Researcher: The target is an FMN-binding flavin reductase domain protein from Micromonosporaceae: MTTSPWPPRPIPGDTTADRPHLPMRPLWGCDTCRAEWPCPAARAALLVEYRDNLVALRVYLSALMTEADPQLSKVNKATDLYRRFISWA

The starting design is a 94-residue minibinder: SRFPRNISPEVFRRIERLARRIFGYRRRHSRAFRRMLRDRQGRRERFEEFLELVLEDSPELRREYDRLIRRYGVSEEFLVYAILGLVFLFHPAQ

A model of the two together, with the target as the first chain:
């Protein structure tokens, strides 16, 4: 069994009609809508999922921001990562 | 719960507290901490070097770090990234 270093995400096949908006490494575009991740749909979904524990959301997003930083820096897209990953949460 | 099942809200609070205590060692291991701040491409690796120095200095922090992994099931890779991210949020120059 392969274990993910990140918290698990909802399994495809749930009752939701929309596909999950997940990041594609190393460029961090959304796999569904192609916008920069976290895209508006991903932000909304994360706020719903973590509505009872926003501390957890900020910890999770800060971990993702830390992973993304060197990846996005290689393509000069690491400007203002705090605003992109954290400030809206 | 609507949160990920392997990491409870309490565990996230423990991670945050641990990160604050690790951050408190930044002056004691200032050279390693500054290398982490300066090396954007190797930041995770420089942070792991700083982290190991802190955990060598504090058996209490080592035990809590290990407890999060072994007892609470937090992936070590996630835990390292989470602590590093929180340290950046605590640091005023960021």
């Amino acid at each position: 069994m392969t274990t993910s270093p990140w918290p698990p995400r909802p399994i495809p096949g749930d009752t939701t009609a929309d596909r999950p908006h997940l990041p594609m490494r190393p460029l961090w575009g959304c796999d569904t809508c192609r916008a920069e991740w976290p895209c508006p749909a991903a932000r909304a979904a994360l706020l719903v999922e973590y509505r009872d524990n926003l501390v957890a959301l900020r910890v999770y997003l800060s971990a993702l921001m830390t992973e993304a930083d060197p990846q996005l820096s290689k393509v000069n897209k690491a400007t203002d990562l705090y605003r992109r990953f954290i400030s809206w949460a | 719960s609507r949160f990920p099942r392997n990491i409870s809200p309490e565990v996230f609070r423990r991670i945050e507290r641990l990160a604050r205590r690790i951050f408190g060692y930044r002056r004691r291991h200032s050279r390693a901490f500054r290398r982490m701040l300066r090396d954007r491409q190797g930041r995770r690796e420089r942070f792991e070097e700083f982290l190991e120095l802190v955990l060598e200095d504090s058996p209490e922090l080592r035990r809590e770090y290990d407890r999060l992994i072994r007892r609470y099931g937090v992936s070590e890779e996630f835990l390292v990234y989470a602590i590093l991210g929180l340290v950046f949020l605590f640091h005023p120059a960021q």

Where do they meet?

Modeller: Mainly along a target helix that runs from hydrophobic V55, A56, V59 and A63 to polar T66, E67 and D69. The binder covers it with helices 1 and 5 and residues around R43. All structures and binding effects here come from computation, with none measured in the laboratory. Each step mutates the template, the best design so far.

Researcher: Binder R43, in helix 3, forms a salt bridge with target D69. What does R43->Y do?

Modeller: It brings a large predicted loss. No reliable pose emerges, probably because neutral tyrosine cannot replace the charge pairing.

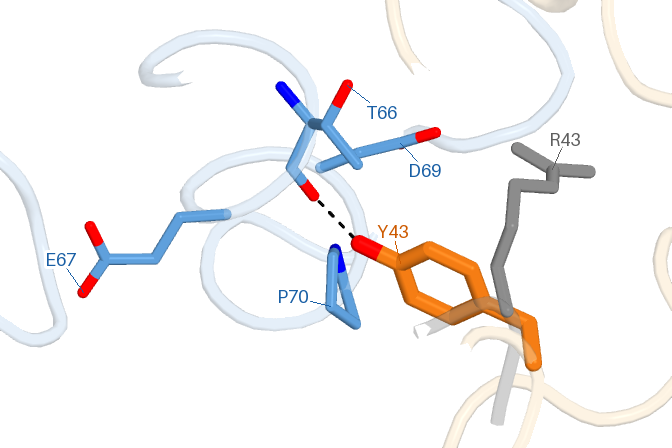
Binder R43->Y, old side chain gray and new orange, with target T66, E67, D69 and P70 in blue. Dashes in these pictures mark polar contacts in a single prediction; a bond that most other predictions lack is treated as absent in the text.

Researcher: And L86->F, in helix 5, where leucine rests on target V59?

Modeller: It ranks lower. Phenylalanine reaches target V55 as well as V59, but the binder shifts and loses contacts, including that of its F78 with target A63. The ring may be too bulky.

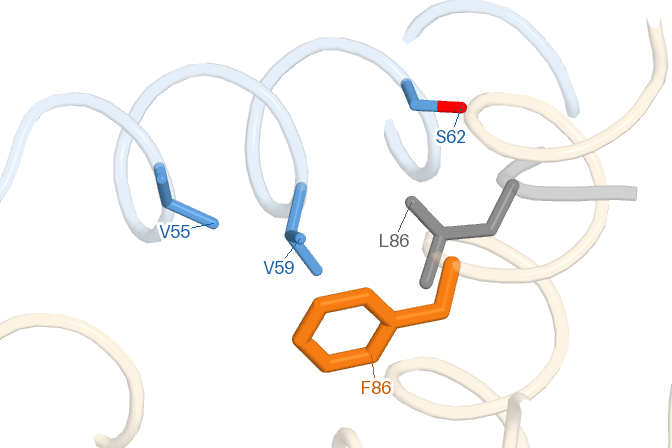
Binder L86->F with target V55, V59 and S62.

Researcher: Binder P9, in helix 1, touches target N53. How does P9->I fare?

Modeller: It is predicted to be tolerated, leaving the template unchanged. Isoleucine keeps that contact, which apparently does not require proline.

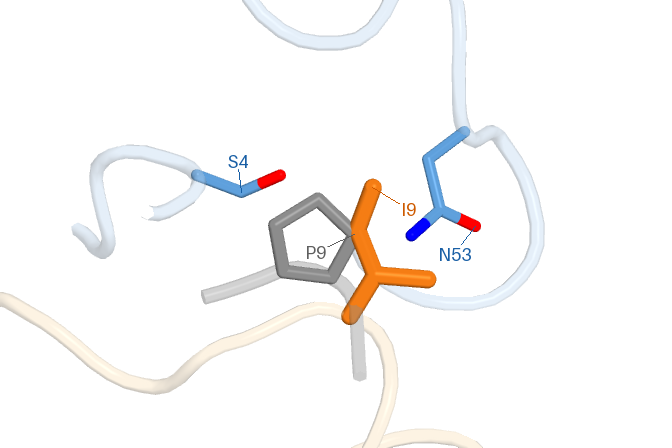
Binder P9->I with target S4 and N53.

Researcher: What about Y81->S? This helix 5 tyrosine lies against target W6, A63, T66 and E67.

Modeller: The ranking hardly moves. In a shifted pose, serine touches target A63 and hydrogen-bonds to T66 through its backbone, perhaps offsetting the lost packing.

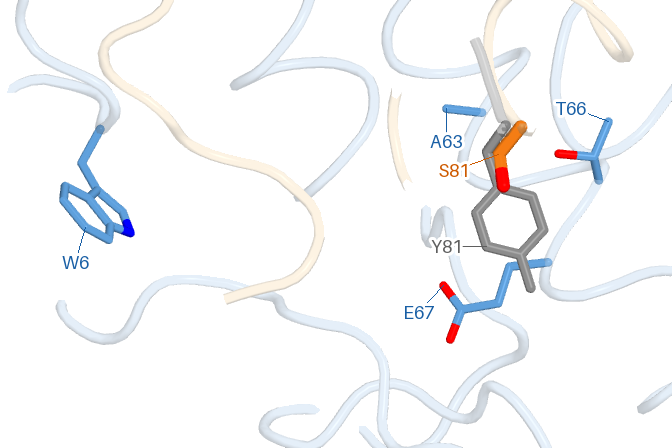
Binder Y81->S with target W6, A63, T66 and E67.

Researcher: Binder loop residue R40 pairs with target D69 and hydrogen-bonds to S73 and the A78 backbone. What follows from R40->K?

Modeller: The predicted effect is negative, and the pose is uncertain. Lysine keeps the charge but probably cannot span those partners as arginine's branched tip does.

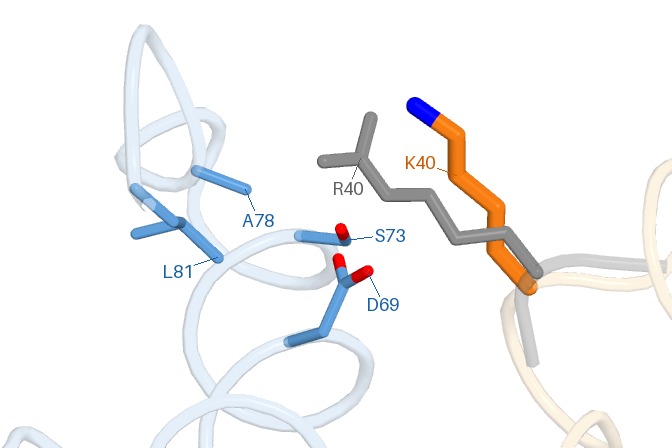
Binder R40->K with target D69, S73, A78 and L81.

Researcher: And E77->W, at a helix 5 glutamate touching target P5?

Modeller: That is predicted to destabilize the complex. The binder moves and tryptophan finds no lasting partner, so its bulk seems to buy nothing.

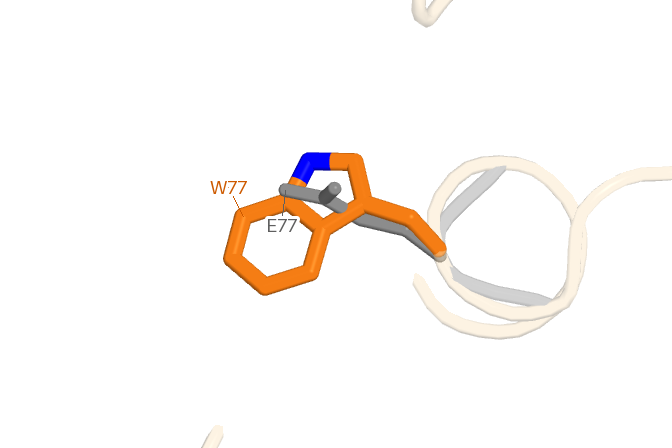
Binder E77->W, with the old binder laid onto the new pose.

Researcher: Binder loop residue Q41 contacts target P70 and K74, hydrogen-bonding to the P70 backbone. What of Q41->W?

Modeller: It ranks lower and has no dependable pose. A rigid ring may be unable to reproduce glutamine's hydrogen bond.

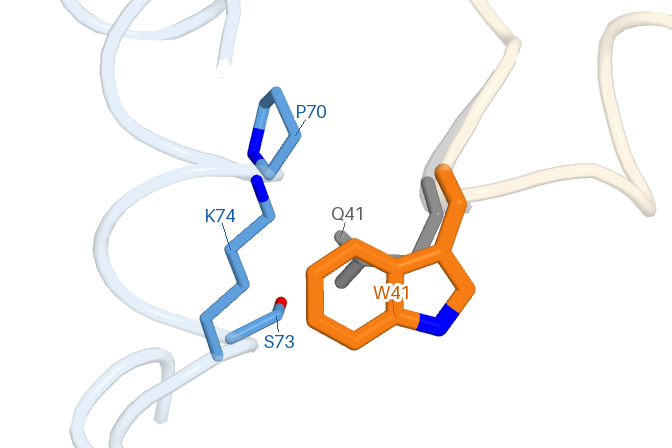
Binder Q41->W with target P70, S73 and K74.

Researcher: Binder E16, in helix 1, grazes target V55. Does E16->V matter?

Modeller: The predicted effect is neutral, so the starting design remains the template. The pose shifts and valine only brushes target V59, probably burying too little to help.

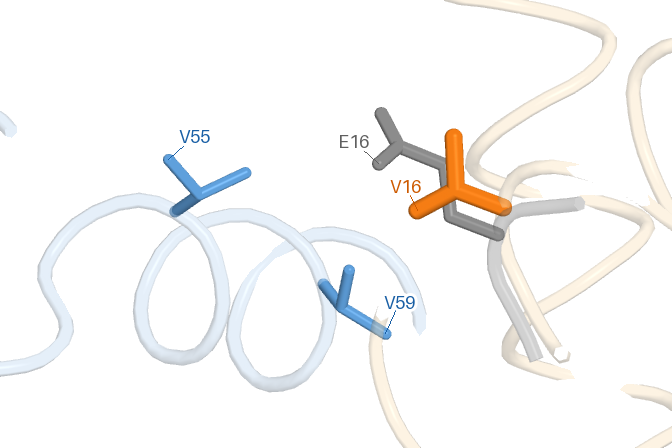
Binder E16->V with target V55 and V59.

Researcher: What about L89->A, where the helix 5 leucine meets target Y82?

Modeller: It gives a large predicted gain and becomes the template. Alanine still touches target Y82, while the binder resettles: its F3, I15 and E16 now meet target A63, V59 and V55, respectively, and its L86 leaves V59. The shorter side chain may allow a better overall fit.

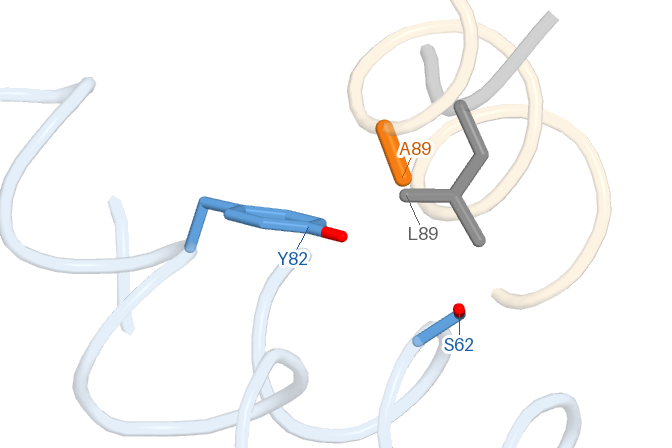
Binder L89->A with target S62 and Y82.

Researcher: Binder L86 now sits against target S62. How does L86->F fare in this setting?

Modeller: It is predicted to be very damaging, with no trustworthy pose. Phenylalanine loses in both backgrounds, suggesting limited room here.

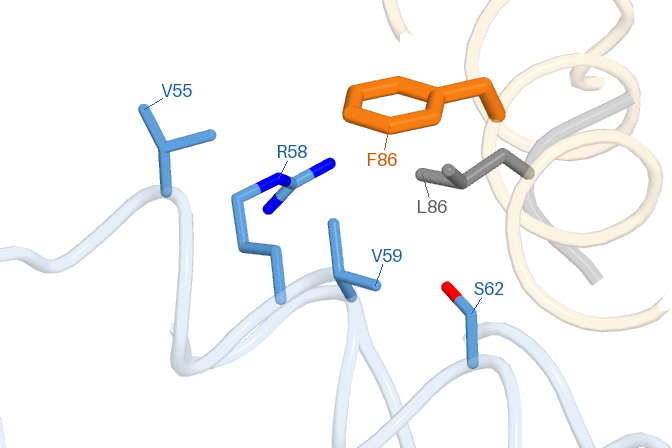
Binder L86->F with target V55, R58, V59 and S62.

Researcher: And Y81->D? The tyrosine now contacts target A63, T66 and E67, with its backbone hydrogen-bonded to T66.

Modeller: It ranks far lower. Aspartate keeps target A63 and T66, including the hydrogen bond, but loses E67 as the pose shifts. Since serine was tolerated on the earlier template, the likelier problem is negative charge near target E67.

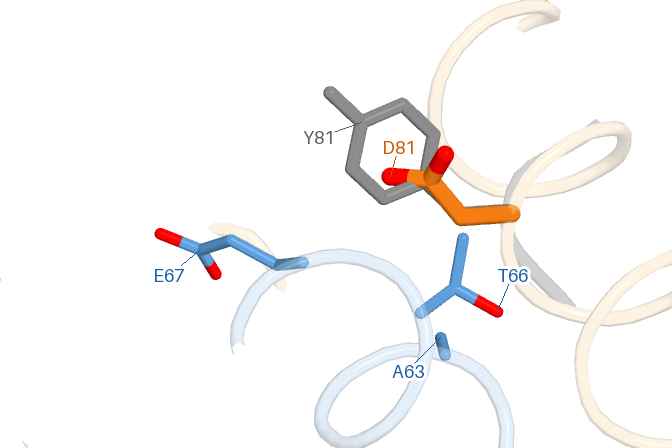
Binder Y81->D with target A63, T66 and E67.

Researcher: Binder A82, in helix 5, lightly touches target V59, S62 and A63. What does A82->L do?

Modeller: The predicted effect is strongly negative, and the binder cannot be placed with confidence. The gap may be too narrow for leucine.

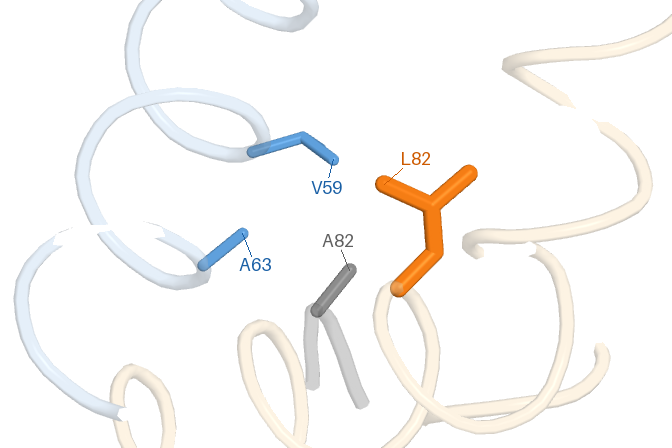
Binder A82->L with target V59 and A63.

Researcher: And L84->A, in the same helix, where leucine leans on target T66?

Modeller: It is predicted to be advantageous and joins the template. Alanine only skims T66. Binder Y81 gains target W6, binder F3 trades target A63 for P7, and binder R2 loses its salt bridge to target E67. Less bulk may ease the fit, though these mixed changes give no clear explanation.

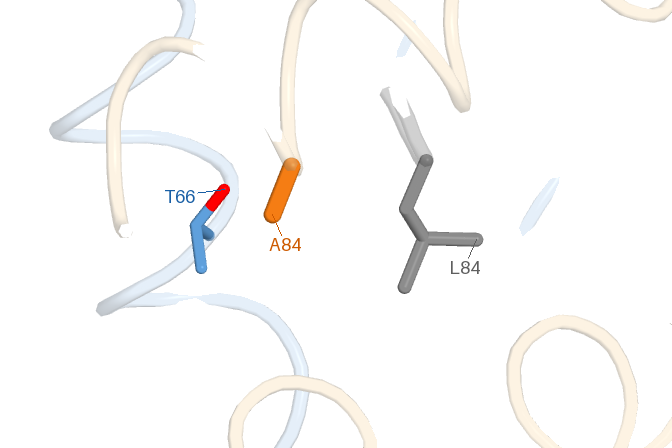
Binder L84->A with target T66.

Researcher: Binder R13, in helix 1, contacts target V55. What about R13->E?

Modeller: It ranks about level and is not kept. Glutamate also touches V55, suggesting that this contact depends little on charge.

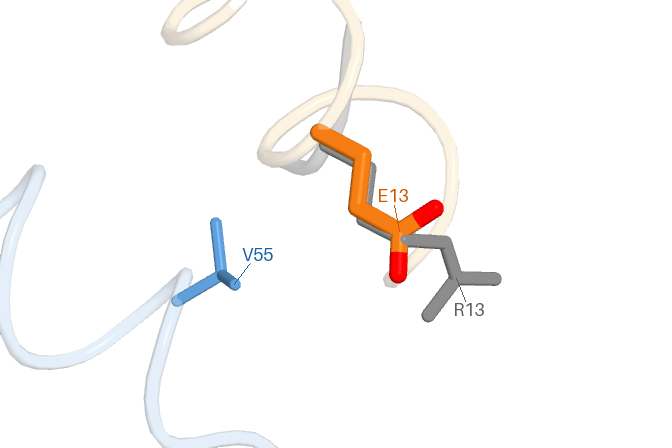
Binder R13->E with target V55.

Researcher: The backbone of binder G85, in helix 5, hydrogen-bonds to target T66. What happens with G85->P?

Modeller: There is a large predicted loss, with no settled pose. Proline lacks an amide hydrogen and distorts helices, so it probably disrupts this close approach.

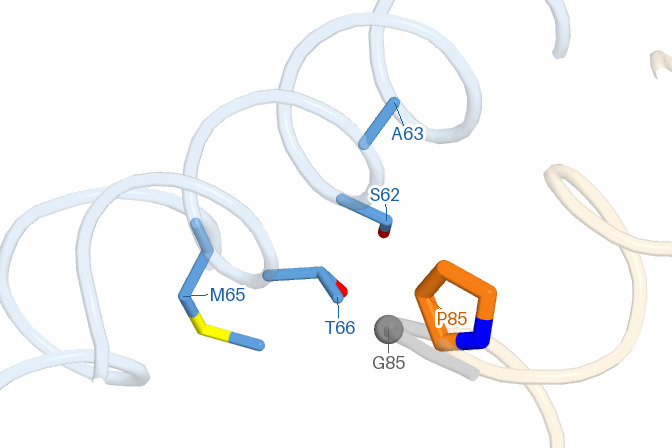
Binder G85->P with target S62, A63, M65 and T66.

Researcher: What of A82->V, at the alanine that brushes target V59, S62 and A63?

Modeller: It is predicted to destabilize the complex severely. No reliable pose appears; even valine may be too large, and its branching suits helices poorly.

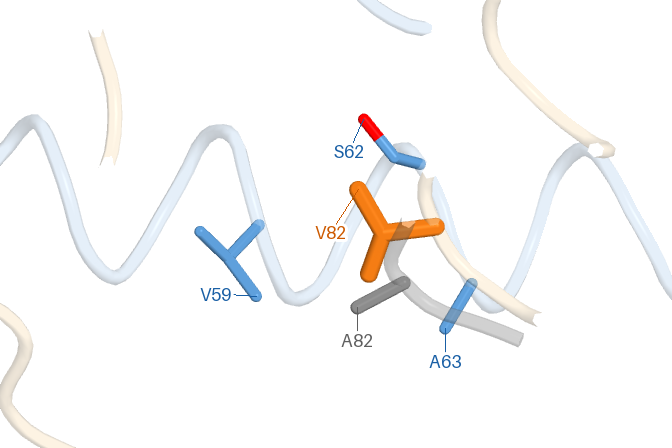
Binder A82->V with target V59, S62 and A63.

Researcher: Binder F12, in helix 1, lies on target A56 and V59. How does F12->A fare?

Modeller: It ranks higher and is carried forward. Alanine meets target V55 and A56 in a shifted pose. Binder R2 regains target E67 and binder F3 moves from target P7 onto Y60 and A63, although binder Y81 loses target W6. Removing the ring may let the binder's N-terminus settle closer.

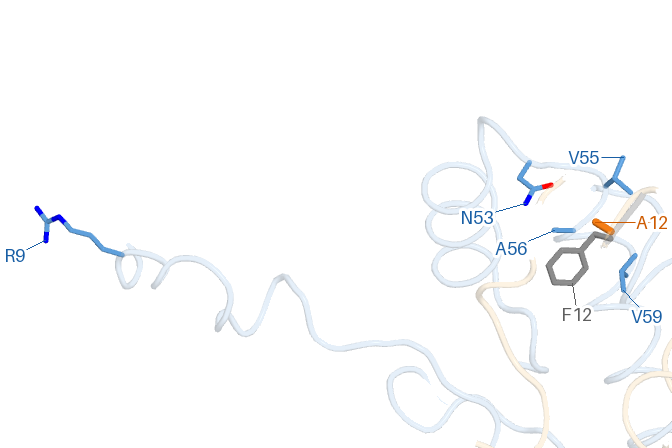
Binder F12->A with target R9, N53, V55, A56 and V59.

Researcher: And A82->W, with that alanine still just reaching target V59, S62 and A63?

Modeller: It is predicted to be highly damaging. Tryptophan contacts target V59 and A63, and its backbone hydrogen-bonds to S62. However, binder F78 loses target V59 and A63, and binder I7 loses target A56. The ring seems to make its contacts by displacing more useful ones.

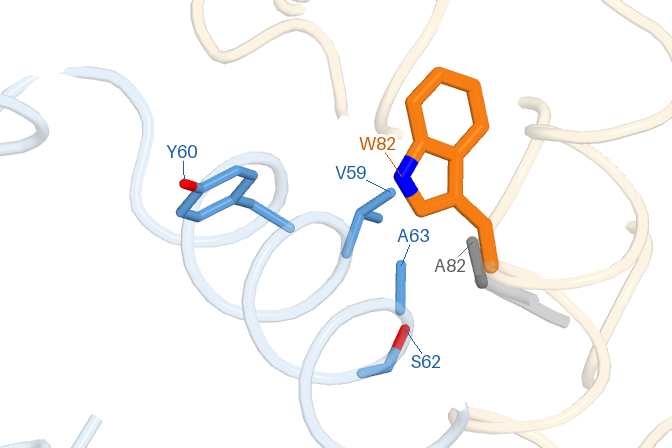
Binder A82->W with target V59, Y60, S62 and A63.

Researcher: Which design ranks highest overall?

Modeller: The one combining L89->A, L84->A and F12->A. It ranks far above the start and has a confidently predicted interface. Its sequence is: SRFPRNISPEVARRIERLARRIFGYRRRHSRAFRRMLRDRQGRRERFEEFLELVLEDSPELRREYDRLIRRYGVSEEFLVYAIAGLVFAFHPAQ

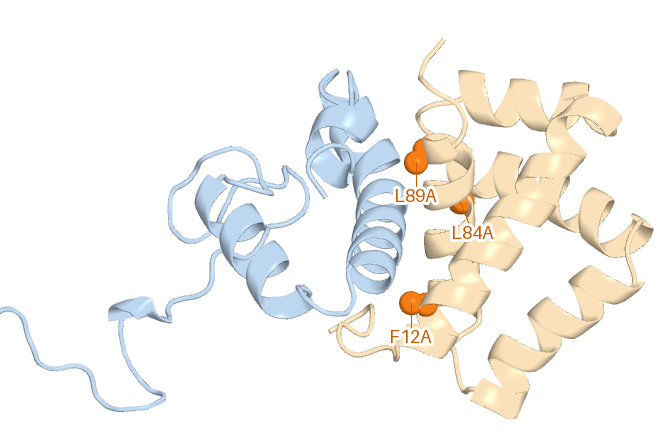
The final complex, with the target pale blue, the binder pale orange and side chains that differ from the start as orange spheres.

Researcher: What does this target want from a binder?

Modeller: The predictions favor a close fit along the target helix. Binder I7, I15 and F78 supply hydrophobic cover for target V59, while binder F3 and F88 lay aromatic rings on target Y60 and M65, respectively. The backbones of binder Y81 and G85 hydrogen-bond to target T66. Binder arginines R2, R5 and R43 pair with target E67, E49 and D69, in that order.

Between these contacts, the predictions favor small binder residues: alanine at 12, 82, 84 and 89, and glycine over proline at 85. They also prefer leucine to phenylalanine at 86. Binder R40 and Q41 outrank their replacements in the starting design, although neither is among the final contacts, while positions 9, 13 and 16 tolerate the mutations tried. The changes to avoid, by these predictions, are extra bulk at 82, aspartate at 81, tryptophan at 41 or 77, and giving up the salt bridge at 43.